# Designing a minibinder against an Actinomycetes antibiotic biosynthesis monooxygenase

Target sequence: MYVCVNRIRVIGSTEEYERVYREGSDFMATLPGHVRHKLLRSQREPAVYFSVAEWTDAESYRRMCEVPKVREIFDQVSDIIELENHECLIAYQGE

Starting minibinder: SPFRMTARQAMDIADAFVDELERREEGGGGESEEEREERERRRARIFFSLFQLLLAYAAALAAQ

Computed backbone of the complex, before any changes:
């Protein structure tokens, strides 16, 4: 299990960001190795989100990055977001 | 923050680097469809590696 965690700060329309995120995640769900994803609104920092996306392995994640439509989706919001990207393995998962 | 970077800024830098690499790799005419597809996949890999590195660097600077 390969987990991509992004902290996103939106410096433009949060409504537009959330809309594009939903469309992008719907597309990514059609790709091999996609498991699930969540977009979380921070309750402590205005206009900050955390994206948690699970992929079966690092290879399926890297192949997703090579799909041209993925780049196109990012480009729709690239000028209104700041990202911190963290690629993770699960160290522990509880019940 | 003076050290924060938008996703667009990181994408523009990564694109400029990949464009320069492709310019230096001028191919002769006669590129097959398969060669074009492989070149495009390589471009995407290099782009995303640079993009992720730039985002990690910007995040480290913002934490100062």
């Amino acid at each position: 299990m390969y987990v991509c965690v992004n902290r996103i700060r939106v410096i433009g329309s949060t409504e537009e960001y959330e809309r594009v995120y939903r469309e992008g995640s719907d597309f990514m769900a059609t790709l091999p190795g996609h498991v699930r994803h969540k977009l979380l609104r921070s309750q402590r920092e205005p206009a900050v989100y955390f994206s948690v996306a699970e992929w079966t392995d690092a290879e399926s994640y890297r192949r997703m990055c090579e799909v041209p439509k993925v780049r196109e989706i990012f480009d729709q919001v690239s000028d209104i977001i700041e990202l911190e990207n963290h690629e993770c393995l699960i160290a522990y998962q509880g019940e | 923050s003076p050290f924060r970077m938008t996703a667009r800024q990181a994408m523009d830098i990564a694109d400029a680097f990949v464009d320069e690499l492709e310019r230096r790799e001028e191919g002769g005419g006669g590129e097959s469809e398969e060669e074009r597809e492989e070149r495009e996949r390589r471009r995407a890999r290099i782009f995303f590696s640079l993009f992720q590195l730039l985002l990690a660097y910007a995040a480290a600077l913002a934490a100062q």

All structures and binding effects described here are computed predictions, not measurements.

## R41Q+F47N

Q: Is R41Q+F47N a predicted upgrade or downgrade for binding?

A: Neither; a sideways move. These replacements trade a positive charge and an aromatic ring in the binder's second helix for neutral amides. Neither version docks convincingly, and the starting sequence remains the working design.

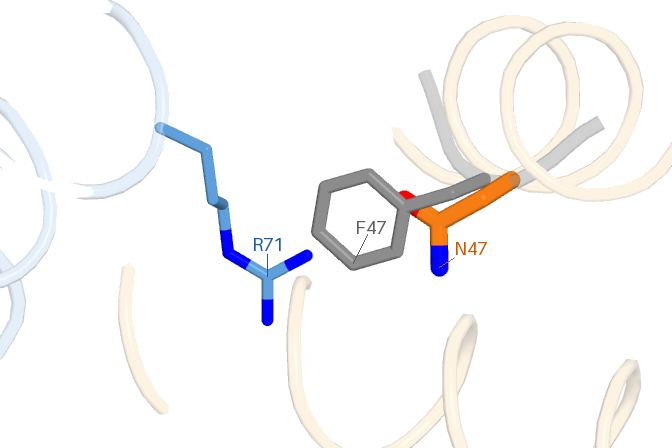
F47N near target Arg71, with the old side chain gray, the new one orange and target residues blue. Dashes in these pictures mark polar contacts in a single prediction; the discussion ignores those that don't recur across predictions.

## A44K+F51W

Q: Does A44K+F51W make a better or worse predicted binder?

A: A worse one. Both replacements add bulk to the second helix, but without a reliable pose, neither can be tied to a clash.

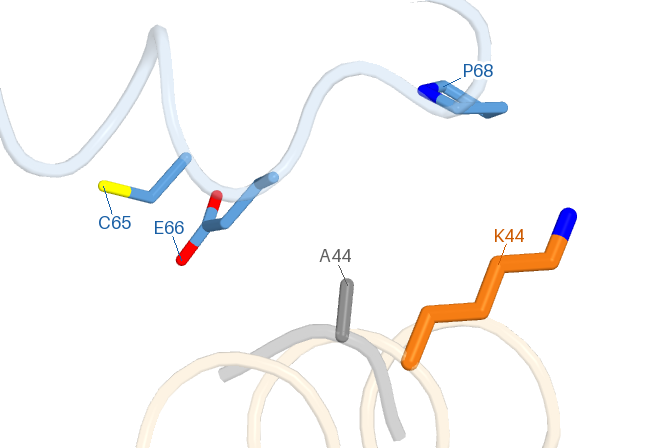
A44K with target Cys65, Glu66 and Pro68.

## R45L+F47Q

Q: Would you expect R45L+F47Q to loosen the binder's hold?

A: No, the predicted hold is about the same. Binder position 45 becomes hydrophobic and 47 polar, with docking still uncertain.

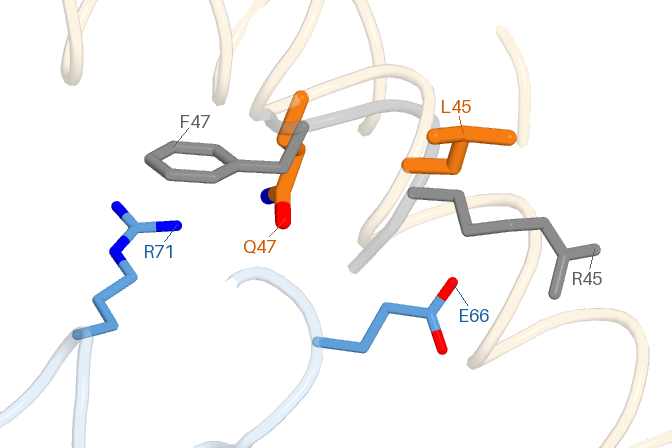
R45L+F47Q with target Glu66 and Arg71.

## A7T+F47L

Q: Is A7T+F47L predicted to bind better than the working design?

A: No, it is poorer. The binder's first helix gains a hydroxyl and its second loses a ring, with no dependable contacts to explain the decline.

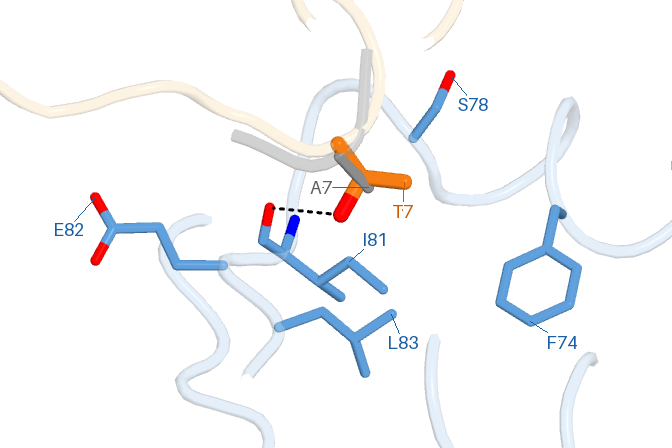
A7T with target Phe74, Ser78, Ile81 and Leu83.

## F47Y+L55K

Q: Is F47Y+L55K a predicted upgrade or downgrade?

A: A downgrade. Both replacements make hydrophobic positions on the second helix more polar, but the candidate's placement is too uncertain to show why that matters.

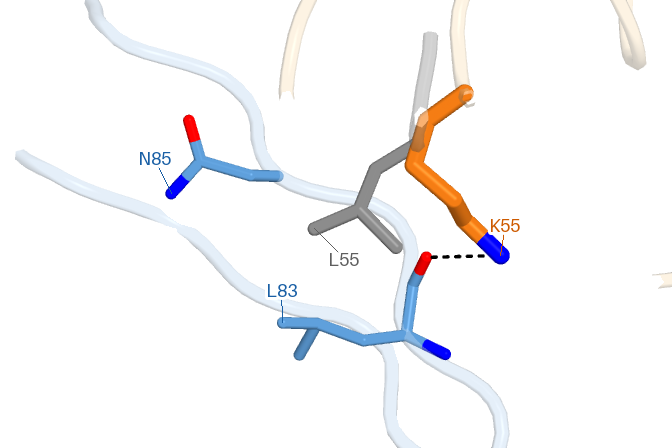
L55K with target Leu83 and Asn85.

## R8Q+F48I

Q: Does R8Q+F48I improve or worsen predicted binding?

A: It worsens it. The first helix loses a charge and the second a ring; the unsettled pose cannot say which loss counts.

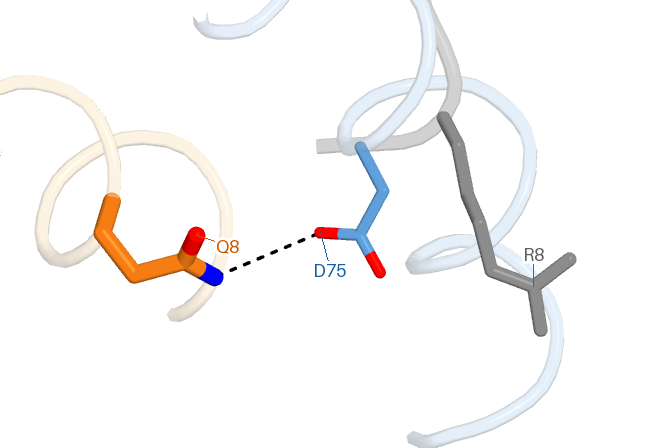
R8Q with target Asp75, the old binder laid onto the new pose.

## R8K+D15S

Q: Would you expect R8K+D15S to loosen the hold?

A: Yes, it loosens in the model. The first helix keeps its positive charge at position 8 and loses a negative one at 15. No trustworthy contacts account for the result.

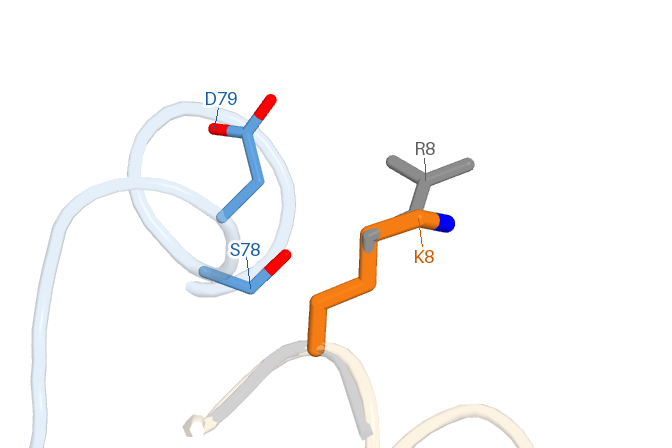
R8K with target Ser78 and Asp79.

## R4K+Q52E

Q: Is R4K+Q52E predicted to outperform the working design?

A: No, they are on par. A conservative swap in the binder's opening loop and a new acid in its second helix leave docking unresolved.

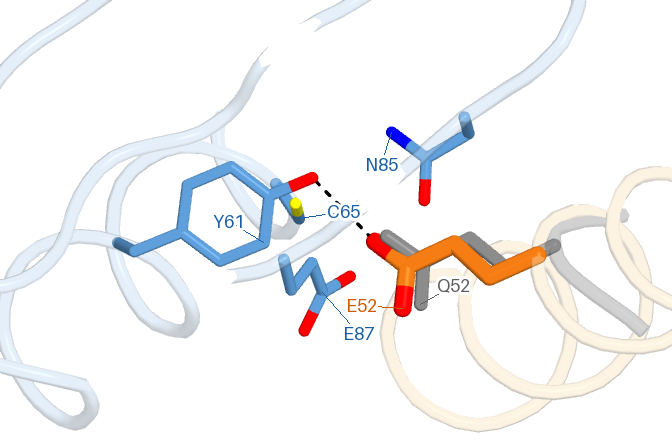
Q52E with target Tyr61, Cys65, Asn85 and Glu87.

## R45H

Q: Is R45H a predicted upgrade or downgrade?

A: Neither. A shorter, mostly neutral side chain makes little difference here while the binder lacks a defined pose.

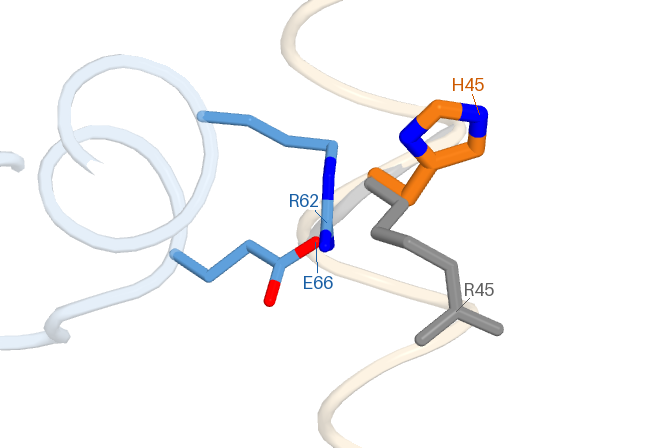
R45H with target Arg62 and Glu66.

## A7Y+L55W

Q: Does A7Y+L55W make a better or worse predicted binder?

A: A worse one. Each helix gains a large ring. Crowding is conceivable, but there is no credible pose to confirm it.

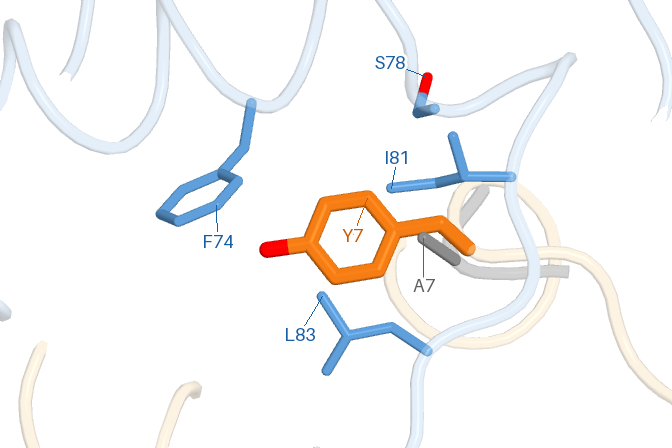
A7Y with target Phe74, Ser78, Ile81 and Leu83.

## A7V+L55T

Q: Would you expect A7V+L55T to loosen the hold?

A: No, the predicted hold tightens, and a well-defined pose appears. Binder Val7 nestles against target Ser78, Ile81 and Leu83, making backbone-to-backbone hydrogen bonds with Ser78 and Ile81. Binder Thr55 also rests on Leu83. Compact, branched side chains seem to suit this partly hydrophobic patch, though neither replacement can claim the gain alone. This candidate becomes the working design.

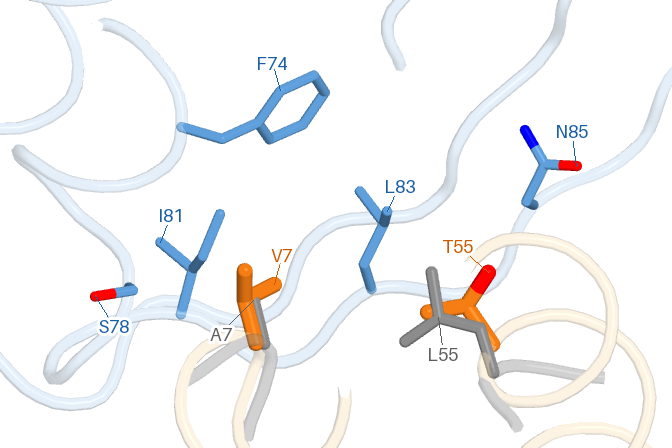
A7V+L55T with target Phe74, Ser78, Ile81, Leu83 and Asn85.

## R4D+M5H

Q: Is R4D+M5H predicted to bind better than the working design?

A: No, it is far poorer, and the pose becomes unreliable. In the working design's opening loop, Arg4 lies near the like-charged target Arg9, while Met5 grazes target Glu82. An acid at position 4 might seem a remedy for that repulsion, but it could also repel Glu82. The two replacements' effects cannot be separated.

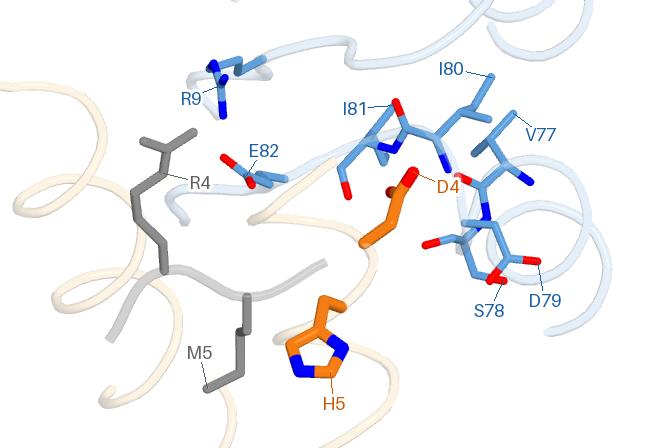
R4D+M5H laid onto the earlier pose, with target Arg9, Ser78, Asp79 and Glu82.

## V7I+A44V

Q: Is V7I+A44V a predicted upgrade or downgrade?

A: A large downgrade, with no convincing pose left. Binder Val7 fits against target Ser78, Ile81 and Leu83, and binder Ala44 against target Glu66. Both replacements add bulk, so either site may be short of room.

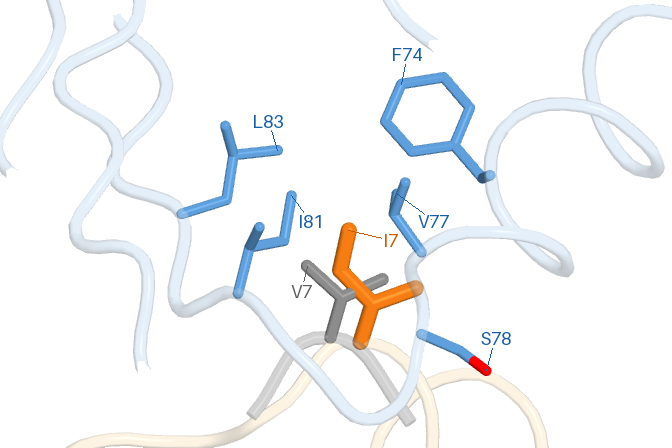
V7I with target Phe74, Ser78, Ile81 and Leu83.

## V7R

Q: Does V7R improve or worsen predicted binding?

A: It worsens it greatly, and docking becomes uncertain. A long, charged side chain probably cannot take Val7's place beside target Ile81 and Leu83 while preserving the close backbone pairing.

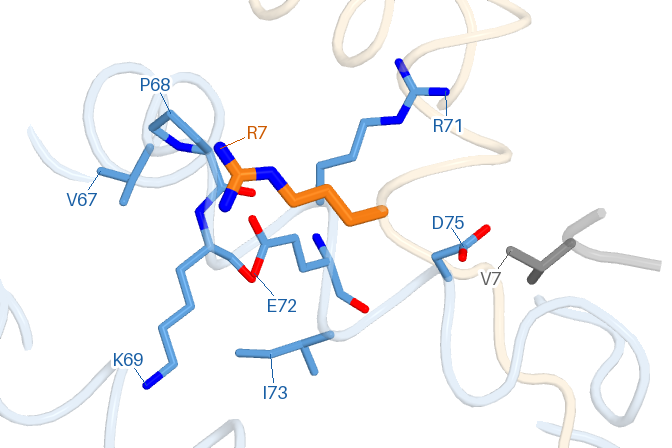
V7R laid onto the earlier pose, with target Lys69, Arg71, Glu72 and Asp75.

## Q52F

Q: Would you expect Q52F to loosen the hold?

A: No, it tightens in the model. Binder Gln52 touches target Tyr61 and hydrogen-bonds to it and Glu87; Phe52 instead lies against target Phe74, Leu83 and Asn85. Covering that largely hydrophobic surface plausibly outweighs the lost hydrogen bonds.

Elsewhere, binder Arg4 gains packing against target Arg9, and binder Arg41 against target Glu66, while binder Arg8 loses its salt bridge to target Asp75. The working design now includes Q52F.

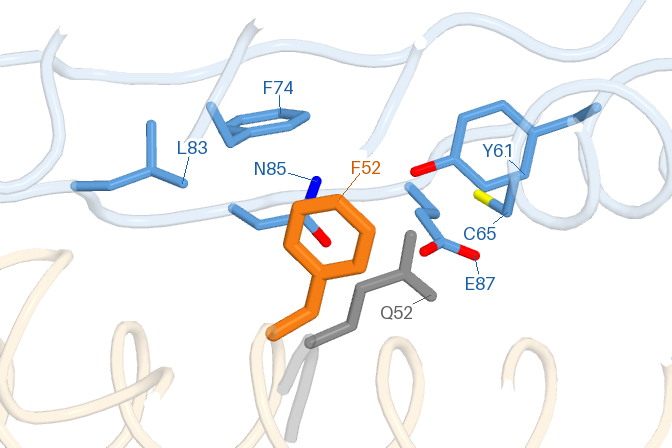
Q52F with target Tyr61, Phe74, Leu83, Asn85 and Glu87.

## I46L

Q: Is I46L predicted to outperform the working design?

A: Yes, it is the better binder and is carried forward. Neither side chain touches the target consistently, but binder Thr55 gains a hydrogen bond to the backbone of target Asn85. Leucine favors helices more than isoleucine does, so it may steady the second helix.

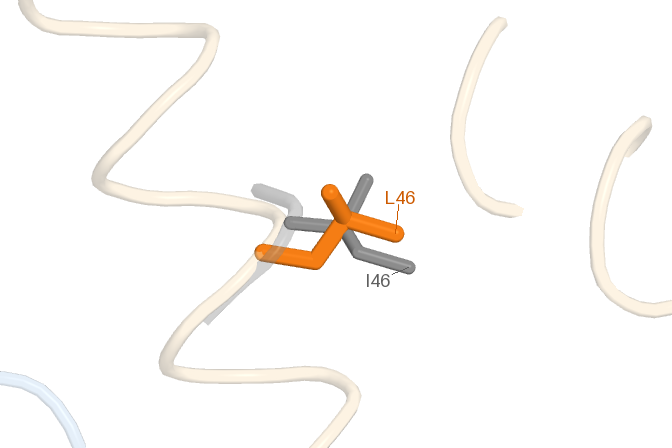
I46L, with no target residue close enough to draw.

## S32G

Q: Is S32G a predicted upgrade or downgrade?

A: Neither, so the working design keeps Ser32. This position lies in the loop between the binder's helices and has no lasting target contact before or after, which may explain why added flexibility matters little.

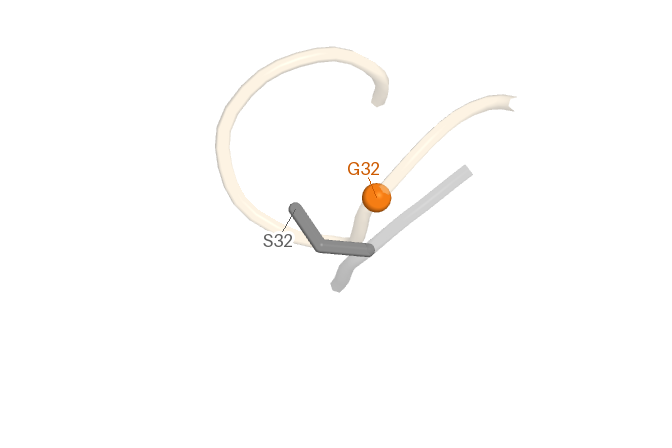
S32G, with no target residue close enough to draw.

## M5N

Q: Does M5N make a better or worse predicted binder?

A: A much worse one, without a dependable pose. Binder Met5 only brushes target Glu82, too little to explain the drop. Since the candidate with histidine here also fares badly, methionine's hydrophobic chain may help organize the opening loop.

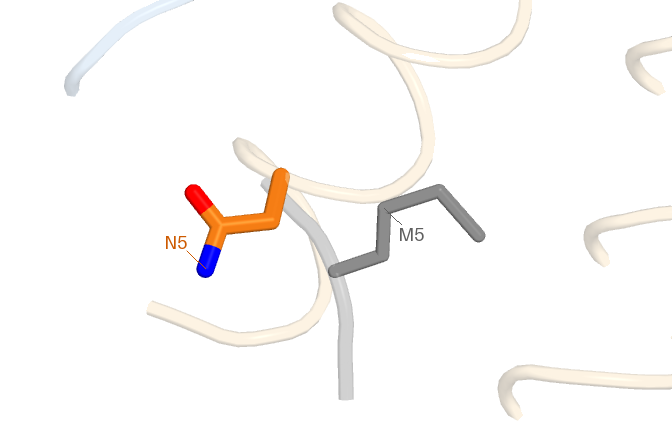
M5N laid onto the earlier pose, with no target residue close enough to draw.

## S49E+Y57L

Q: Would you expect S49E+Y57L to loosen the hold?

A: No, the predicted hold tightens, and both replacements are kept. Binder Ser49 has no regular target contact, whereas Glu49 just reaches target Arg62. Position 57 makes no consistent contact as tyrosine or leucine. Charge attraction or a steadier second helix could contribute, but these sparse contacts do not settle the cause.

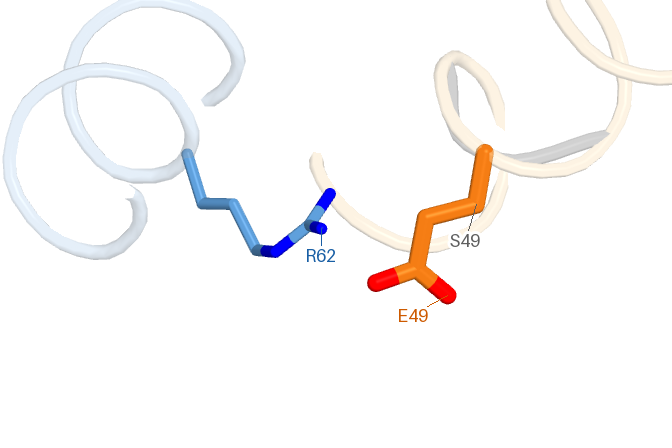
S49E with target Arg62.

## The resulting design

The best design carries A7V+I46L+S49E+Q52F+L55T+Y57L. It has a confidently modelled interface and is predicted to bind far better than the start.

Final sequence: SPFRMTVRQAMDIADAFVDELERREEGGGGESEEEREERERRRARLFFELFFLLTALAAALAAQ

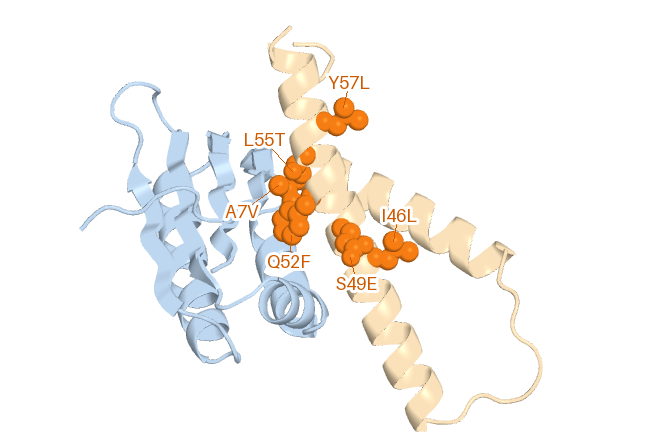
The whole final complex, with the target pale blue, the binder pale orange and side chains that differ from the start as orange spheres.

## What this target wants

The predictions favor hydrophobic coverage centered on target Phe74 and Leu83. Binder Phe51 and Phe52 contact both, while Phe48 spans target Cys65, Val70, Arg71 and Phe74. Binder Met11 lies against target Arg71 and Phe74, and Phe47 adds contact with Arg71.

Beside this core, they favor compact side chains. Binder Val7 allows backbone pairing with target Ser78 and Ile81, and binder Thr55 touches target Leu83 while hydrogen-bonding to the Asn85 backbone. Binder Ala44 and Ala59 sit against target Glu66 and Glu84, respectively.

Around the rim, the model pairs opposite charges: binder Arg4 with target Glu82, Arg8 with Asp79, Asp15 with Arg71, and Arg45 with Glu59 and Glu66. These pairings are not individually tested in the docked design, and binder Arg4 and Arg45 also lie near the like-charged target Arg9 and Arg63.

Away from the main contacts, the predictions favor keeping binder Met5 and using leucine at 46. They argue against arginine at 7, asparagine at 5 and a return to glutamine at 52. Enlarging positions 7 and 44 together, or combining an acid at 4 with histidine at 5, is also predicted to weaken binding sharply.